# Swapping side chains on an antibody against an Aeromicrobium ACT domain protein

The starting design is an antibody Fv that meets its target, an ACT domain-containing protein from Aeromicrobium, along an extended tail and a helical surface. All structures and outcomes here are computed predictions, not measurements.

Target: MNQQVRPRPAEAGPRAYVVTVSVTANDHGADLLTIASVLHRRGVQVVEADLARPVDGCRVFSATIVSDPARAWTVLRTLENRVDVLGADLFEALDTRVRLAS

Starting design: VH: QVQLVQSGSELKKPGASVKVSCKASGYSITNQPMNWVRQAPGQGLEWMGWIFAPMNVATYAQGFTGRFVFSLDTSVSTAYLQISSLKAEDTAVYYCARTQPDDDEGDSPGYAMDVWGQGTTVTVSS VL: DIQMTQSPSTLSASVGDRVTITCRASQSINSYLAWYQQKPGKAPKLLIYKASTLQSGVPSRFSGSGSGTEFTLTISSLQPDDFATYYCQQGNNLPLTFGQGTKLEIK

Structure prediction before any mutation:
Amino acid sequence: MNQQVRPRPAEAGPRAYVVTVSVTANDHGADLLTIASVLHRRGVQVVEADLARPVDGCRVFSATIVSDPARAWTVLRTLENRVDVLGADLFEALDTRVRLAS
Amino acid sequence: QVQLVQSGSELKKPGASVKVSCKASGYSITNQPMNWVRQAPGQGLEWMGWIFAPMNVATYAQGFTGRFVFSLDTSVSTAYLQISSLKAEDTAVYYCARTQPDDDEGDSPGYAMDVWGQGTTVTVSS
Amino acid sequence: DIQMTQSPSTLSASVGDRVTITCRASQSINSYLAWYQQKPGKAPKLLIYKASTLQSGVPSRFSGSGSGTEFTLTISSLQPDDFATYYCQQGNNLPLTFGQGTKLEIK
Repeated sequence: MNQQVRPRPAEAGPRAYVVTVSVTANDHGADLLTIASVLHRRGVQVVEADLARPVDGCRVFSATIVSDPARAWTVLRTLENRVDVLGADLFEALDTRVRLAS
Repeated sequence: QVQLVQSGSELKKPGASVKVSCKASGYSITNQPMNWVRQAPGQGLEWMGWIFAPMNVATYAQGFTGRFVFSLDTSVSTAYLQISSLKAEDTAVYYCARTQPDDDEGDSPGYAMDVWGQGTTVTVSS
Repeated sequence: DIQMTQSPSTLSASVGDRVTITCRASQSINSYLAWYQQKPGKAPKLLIYKASTLQSGVPSRFSGSGSGTEFTLTISSLQPDDFATYYCQQGNNLPLTFGQGTKLEIK
């Protein structure tokens, strides 16, 4: 029985993640600047990004980033802890969905 | 005070297994990746990989993707390195090392290793 | 994988000397370079992280500089306690990689 769960082994190297962030809508674009600042400071490579139209006073920002799991986790936790963020999620992208920016 | 204390030296025969422990105090081992670093006699430092509990992943450098297994037991704040099917070339000092946390302003220091265990010597001889 | 190459491999110097050790990365690591000191039989000790930031408790005679692919560790006035082996390490990409080491010996 799996009473002690060992983490999944992974080879070293960058992986692709999709981070999604729900924010309160803002007329001045401060929500976009805030999210972009977090991504920049954490040194993740952004492959693509999308900012959805406001719905019910909320917006969803999505980005595909290239990172190791620990840096991706730090991005997620940093975004979740901001006052203007309603929620954030992180998914590992399927290889066929992601193209590296080079 | 952050401290990593490793289990004692091991003398093993080829084909045996060893499990090195690394007990942490002064911080939660789930907050930062725990690195394992090998140093063969008279040689330099070699990153074996790390374990990062929040993402439930253990990442191994090339060359360590077989007989080497990282694990954690958070109830006793301890990281483990298990080496199976020991070979003579596994003779080395094995270190655990904490990945340095971000500073108070949230800026990343990179993946420097700020706190190291004292090392565990594993000797494999016929 | 990012290869880290240190030079020189061995350096002989006298107390009071200014010494410089260099470290080159095979591709840009931005400023995510750490320097370690290791004495025989002991664990490595972090001296400098993020290329130029001194770890708490490290004497101010140690300094680091560089970004991108070329980095230096400088000891401004060598002390007896500084004879050791020094390693650089890139912390930008997995796998994390170390330089081969520079042994600093008394002349």

The prefixes H: and L: mark the antibody's heavy and light chains, each numbered sequentially, and unprefixed residues belong to the target.

CDR-H2 and the adjoining framework pair backbone to backbone with the tail at Arg8, Ala10 and Ala12. The same loop rests against helical Pro69, Ala70 and Trp73. CDR-H3 forms salt bridges with Arg41 and Arg42, and joins CDR-L3 at Asp68 and Arg71.

## H:Pro109→Asp

H:Pro109, in CDR-H3, has no steady target contact. Would you expect aspartate here to help the binder engage?

Yes, it is predicted to help, and this mutant becomes the running best. H:Asp109 forms a salt bridge with Arg42 and a backbone-mediated hydrogen bond with Arg71, although H:Gly106 loses its bond to Arg42. A negative charge probably suits this arginine-rich patch.

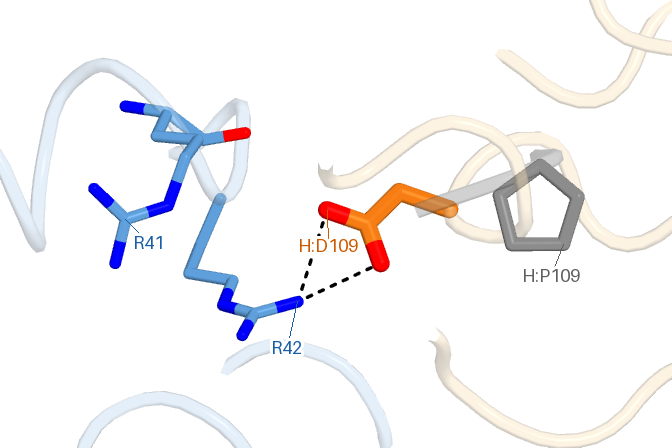
H:Pro109→Asp near Arg41 and Arg42, with the old side chain gray, the new one orange and target residues blue. In every panel, a dashed line is a polar contact in that particular model; some don't hold up in repeat predictions, and the text doesn't count them.

## H:Ala58→Tyr

H:Ala58, in CDR-H2, touches Pro7 and pairs with the backbone of Arg8 and Ala10. Does a tyrosine mutant hold on more tightly?

Seemingly not; its predicted grip loosens, and alanine stays. The Arg8 bond disappears, as do framework backbone bonds to Gln3 and Val5. The bulky ring may nudge the tail out of line.

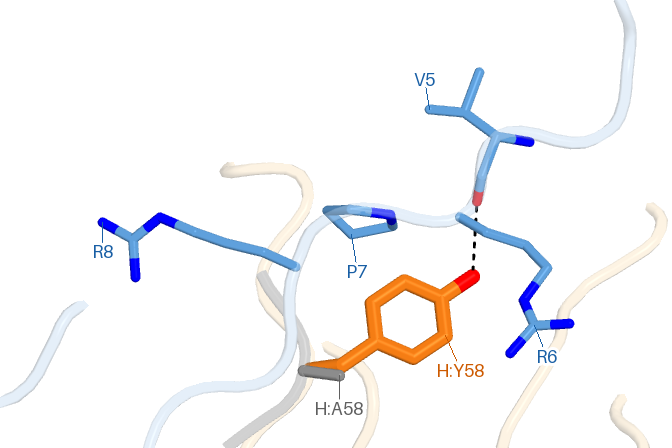
H:Ala58→Tyr beside Val5, Arg6, Pro7 and Arg8.

## L:Tyr32→Phe

L:Tyr32, in CDR-L1, only grazes Arg41, Gly43 and Arg71. Does phenylalanine weaken or strengthen the grip?

Neither: the modelled grip is essentially unchanged, and the swap is set aside. The ring still brushes Gly43 and Arg71, suggesting that the hydroxyl contributes little.

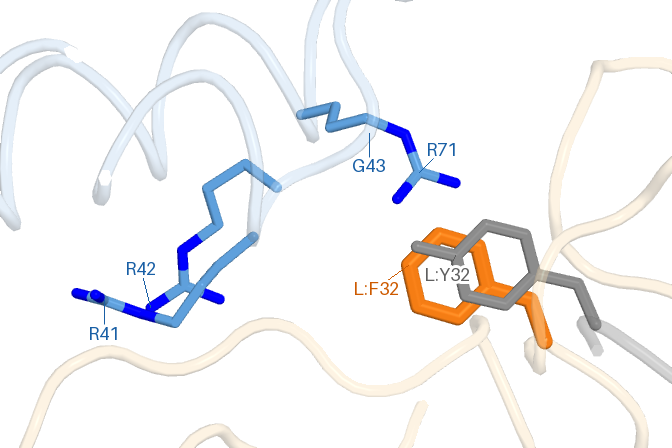
L:Tyr32→Phe with Arg41, Arg42, Gly43 and Arg71.

## H:Asn56→Asp

H:Asn56, in CDR-H2, lies against Pro7 and bonds backbone to backbone with Arg8. Does aspartate disrupt the association?

No, the computed association is about the same, so the running best stands. Both contacts persist, and the new charge finds no salt bridge despite the nearby arginines.

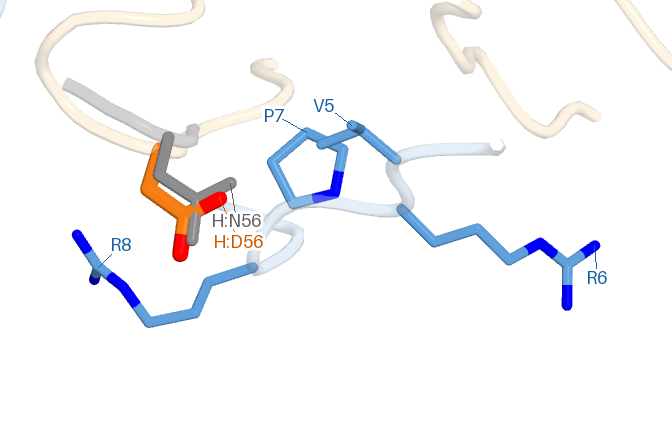
H:Asn56→Asp alongside Val5, Arg6, Pro7 and Arg8.

## L:Asn92→Leu

L:Asn92, in CDR-L3, has a backbone-mediated hydrogen bond with Arg71. Would you expect leucine to help engagement?

No, predicted engagement seems unaffected, and the swap is not adopted here. The bond survives. H:Asp109 loses its links to Arg42 and Arg71 while H:Asp107 and H:Ser108 gain links to Arg41, changes that may cancel out.

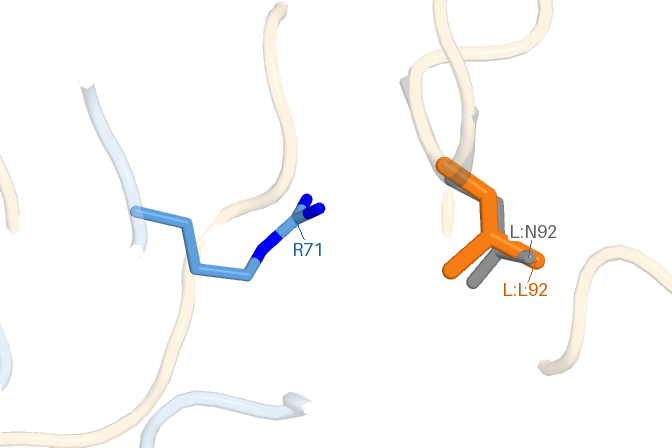
L:Asn92→Leu next to Arg71.

## H:Pro54→Leu

H:Pro54, in CDR-H2, rests on Trp73. Does the leucine mutant hold on more tightly?

Seemingly not; its predicted grip loosens sharply, and proline stays. The mutant cannot be placed reliably on the target, so there are no contacts to interpret. Proline may both shape the loop and fit compactly against the tryptophan ring.

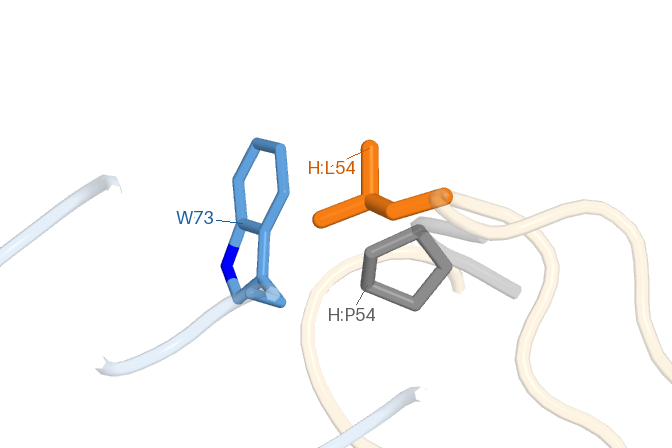
H:Pro54→Leu next to Trp73.

## L:Leu94→His

L:Leu94, in CDR-L3, nestles against Ala12 and Asp68. Does histidine weaken or strengthen the grip?

It is predicted to weaken it, so leucine remains. Histidine touches the same residues, but Ala12 trades its contact with L:Pro95 for one with H:Trp47. A flat, polar ring perhaps fits this junction of tail and helix less well.

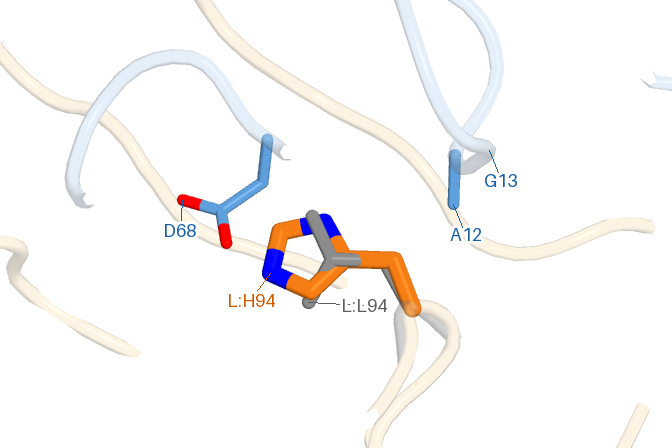
L:Leu94→His with Ala12, Gly13 and Asp68.

## H:Trp50→Leu, H:Thr59→Gly and L:Tyr32→Asp

In CDR-H2, H:Trp50 covers Ala70 and H:Thr59 touches Ala12, while L:Tyr32 skims Arg41, Gly43 and Arg71. Do these swaps together disrupt the association?

Yes, the modelled association is severely disrupted, and all are dropped. No dependable binding arrangement emerges. Stripping away packing surface is a plausible cause, but no single swap can be blamed.

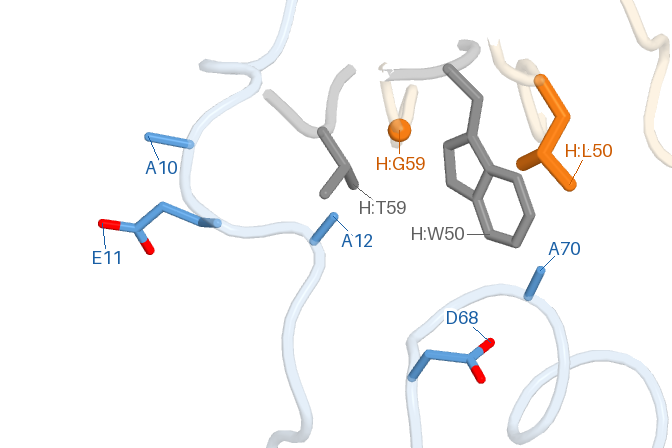
H:Trp50→Leu and H:Thr59→Gly with Ala10, Glu11, Ala12, Asp68 and Ala70.

## H:Asn56→Gly

H:Asn56 still touches Pro7 and pairs with Arg8. Would you expect glycine to help engagement?

No, predicted engagement is much the same, and the running best is unchanged. The Pro7 contact goes, as do H:Asp109's bonds, but the Arg8 pairing holds. As with aspartate, the backbone seems to be what counts at this position.

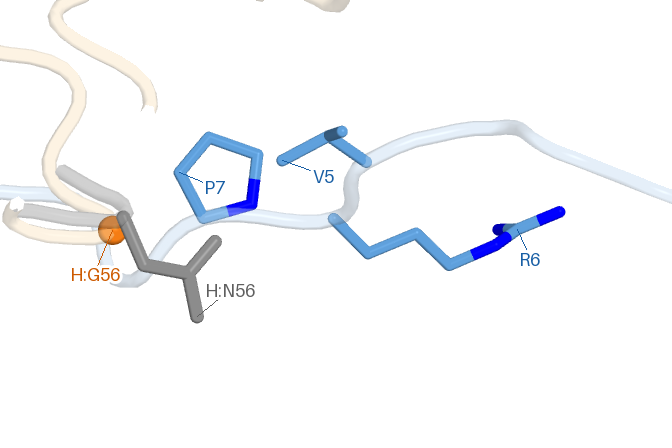
H:Asn56→Gly beside Val5, Arg6 and Pro7.

## H:Ala53→Leu, H:Asn56→Asp and L:Tyr32→Phe

H:Ala53, in CDR-H2, has no lasting contact, H:Asn56 meets Pro7 and Arg8, and L:Tyr32 lies at the interface's edge near Arg71. Does this combined mutant hold on more tightly?

Seemingly yes, by prediction, and all three swaps enter the running best. H:Leu53 reaches Val5, framework H:Val69 meets Arg6, and H:Asp56 keeps the old contacts. The other two swaps made little difference singly, which points to leucine's hydrophobic contact. It is never tested alone, however, so the gain belongs to the combination.

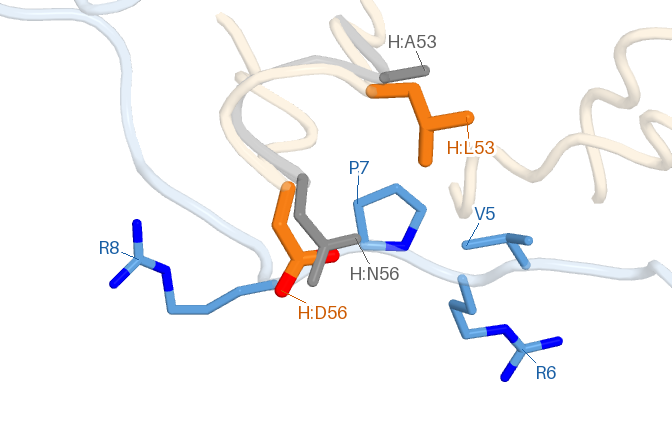
H:Ala53→Leu and H:Asn56→Asp along Val5, Arg6, Pro7 and Arg8.

## L:Asn92→Leu in the new background

In the current running best, L:Asn92 makes only a glancing contact with Arg71. Does leucine weaken or strengthen the grip?

It strengthens the predicted grip and is carried forward. The backbone-mediated bond with Arg71 returns. Earlier that bond was already present, which may explain why the same swap then added nothing.

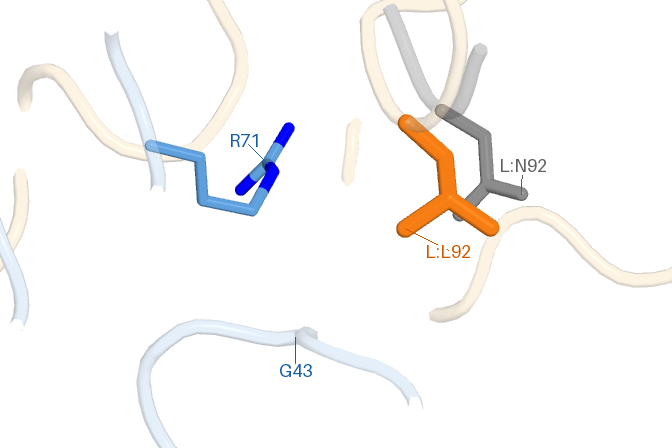
L:Asn92→Leu with Gly43 and Arg71.

## H:Met55→Phe

H:Met55, in CDR-H2, sits among Tyr17, Pro69, Trp73 and Leu90. Does phenylalanine disrupt the association?

Yes, the computed association suffers greatly, and methionine stays. The ring misses Tyr17 and Leu90, and H:Val57 loses Pro69. Flexible methionine probably reaches into a hydrophobic pocket that a rigid ring cannot fill.

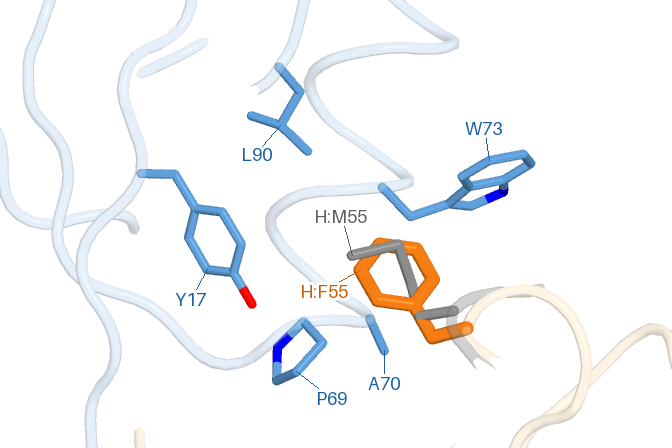
H:Met55→Phe among Tyr17, Pro69, Ala70, Trp73 and Leu90.

## H:Asp103→Gln

H:Asp103, in CDR-H3, just brushes Arg42. Would you expect glutamine to help engagement?

No, it is predicted to hinder engagement and is discarded. Glutamine finds no steady partner, and H:Asp109 loses Arg42 and Arg71. The original charge may draw the loop toward the arginines or support its shape.

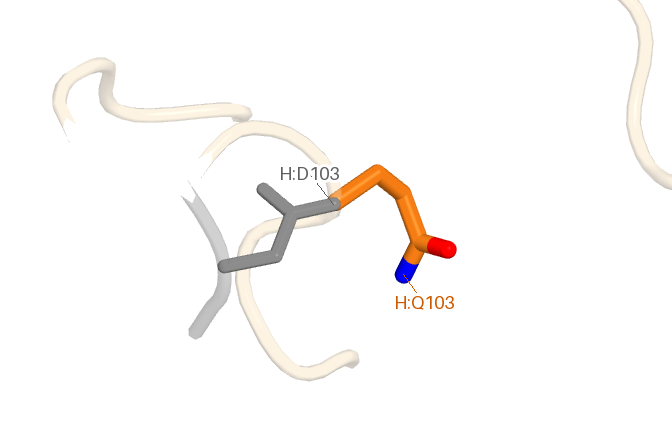
H:Asp103→Gln, with the old binder laid onto the new pose and no target residue close enough to draw.

## H:Ile51→Trp

H:Ile51, in CDR-H2, leans on Pro7. Does the tryptophan mutant hold on more tightly?

Seemingly not; the modelled grip is far looser, so isoleucine remains. Tryptophan touches Val5, Arg6 and Pro7, but the backbone bonds from H:Asp56 to Arg8 and H:Leu72 to Val5 vanish. As with H:Ala58→Tyr, added bulk appears to cost tail pairing.

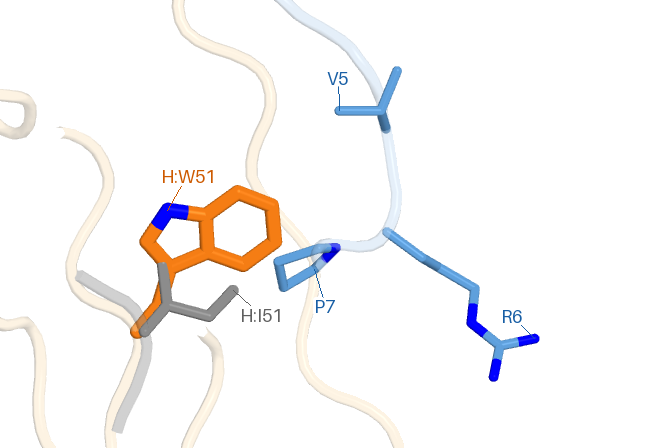
H:Ile51→Trp against Val5, Arg6 and Pro7.

## H:Asp109→Asn

H:Asp109 lies against Arg42, forms a salt bridge with it and bonds to Arg71. Does asparagine weaken or strengthen the grip?

It weakens the predicted grip, and aspartate stays. Asparagine holds no steady contact, though loop neighbors pick up Arg41 and Arg42. Since neither proline nor this similarly shaped amide matches aspartate, charge is the likely difference.

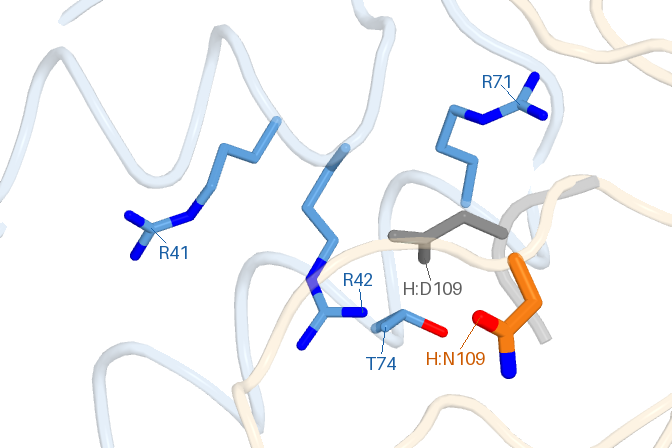
H:Asp109→Asn with Arg41, Arg42, Arg71 and Thr74.

## H:Asp103→Asn, H:Tyr111→Trp and L:Pro95→Val

In CDR-H3, H:Asp103 grazes Arg42, and H:Tyr111 touches and hydrogen-bonds to Asp68 and Arg71. L:Pro95, in CDR-L3, meets Ala12. Do these swaps together disrupt the association?

Yes, the predicted disruption is large, and none is kept. L:Val95 still meets Ala12, but H:Trp111 only rests on Arg71, H:Asn103 has no steady partner, and H:Asp109 loses its contacts. The missing hydrogen bonds and charge could both matter, and their effects cannot be separated.

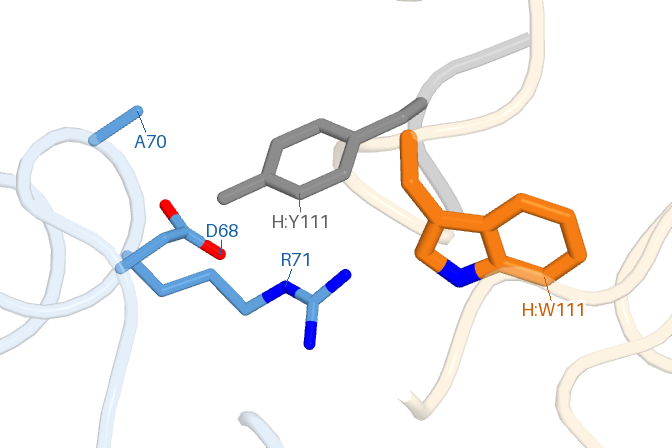
H:Tyr111→Trp with Asp68, Ala70 and Arg71.

## The overall best design

The best design carries H:Ala53→Leu, H:Asn56→Asp, H:Pro109→Asp, L:Tyr32→Phe and L:Asn92→Leu. It is predicted to bind far better than the start, with moderate confidence in the modelled interface.

Final design: VH: QVQLVQSGSELKKPGASVKVSCKASGYSITNQPMNWVRQAPGQGLEWMGWIFLPMDVATYAQGFTGRFVFSLDTSVSTAYLQISSLKAEDTAVYYCARTQPDDDEGDSDGYAMDVWGQGTTVTVSS VL: DIQMTQSPSTLSASVGDRVTITCRASQSINSFLAWYQQKPGKAPKLLIYKASTLQSGVPSRFSGSGSGTEFTLTISSLQPDDFATYYCQQGLNLPLTFGQGTKLEIK

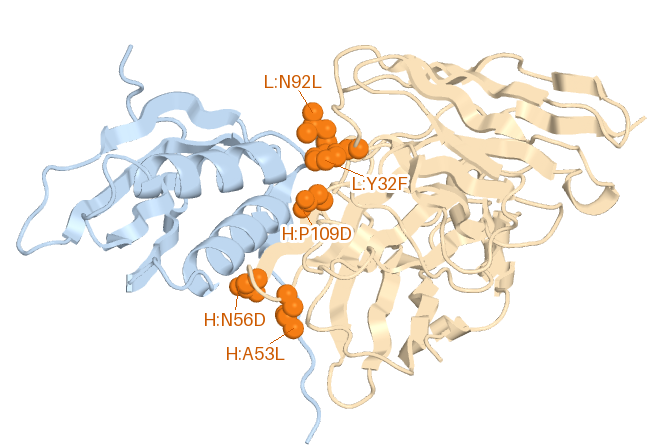
The final complex, with the target pale blue, the binder pale orange and side chains that differ from the start as orange spheres.

## What this target wants

Along the tail, the predictions favor unobstructed backbone pairing through H:Asp56, H:Ala58, H:Tyr60 and H:Leu72. Position H:56 tolerates asparagine, aspartate or glycine, and H:Leu53 offers Val5 a hydrophobic partner.

Around Pro69, Ala70 and Trp73, they favor close nonpolar packing, especially compact H:Pro54 and flexible H:Met55, flanked by H:Trp50 and H:Phe52.

Near Arg42, they favor an acidic CDR-H3, with H:Asp102 and H:Asp109 forming salt bridges and H:Asp103 nearby. Asp68 and Arg71 are met by hydrogen-bonding H:Tyr111, aliphatic L:Leu94 and backbone-mediated bonds from L:Gly91 and L:Leu92.

The predictions argue against large rings at H:51, H:55 and H:58, leucine at H:54, histidine at L:94, and neutral amides at H:103 or H:109.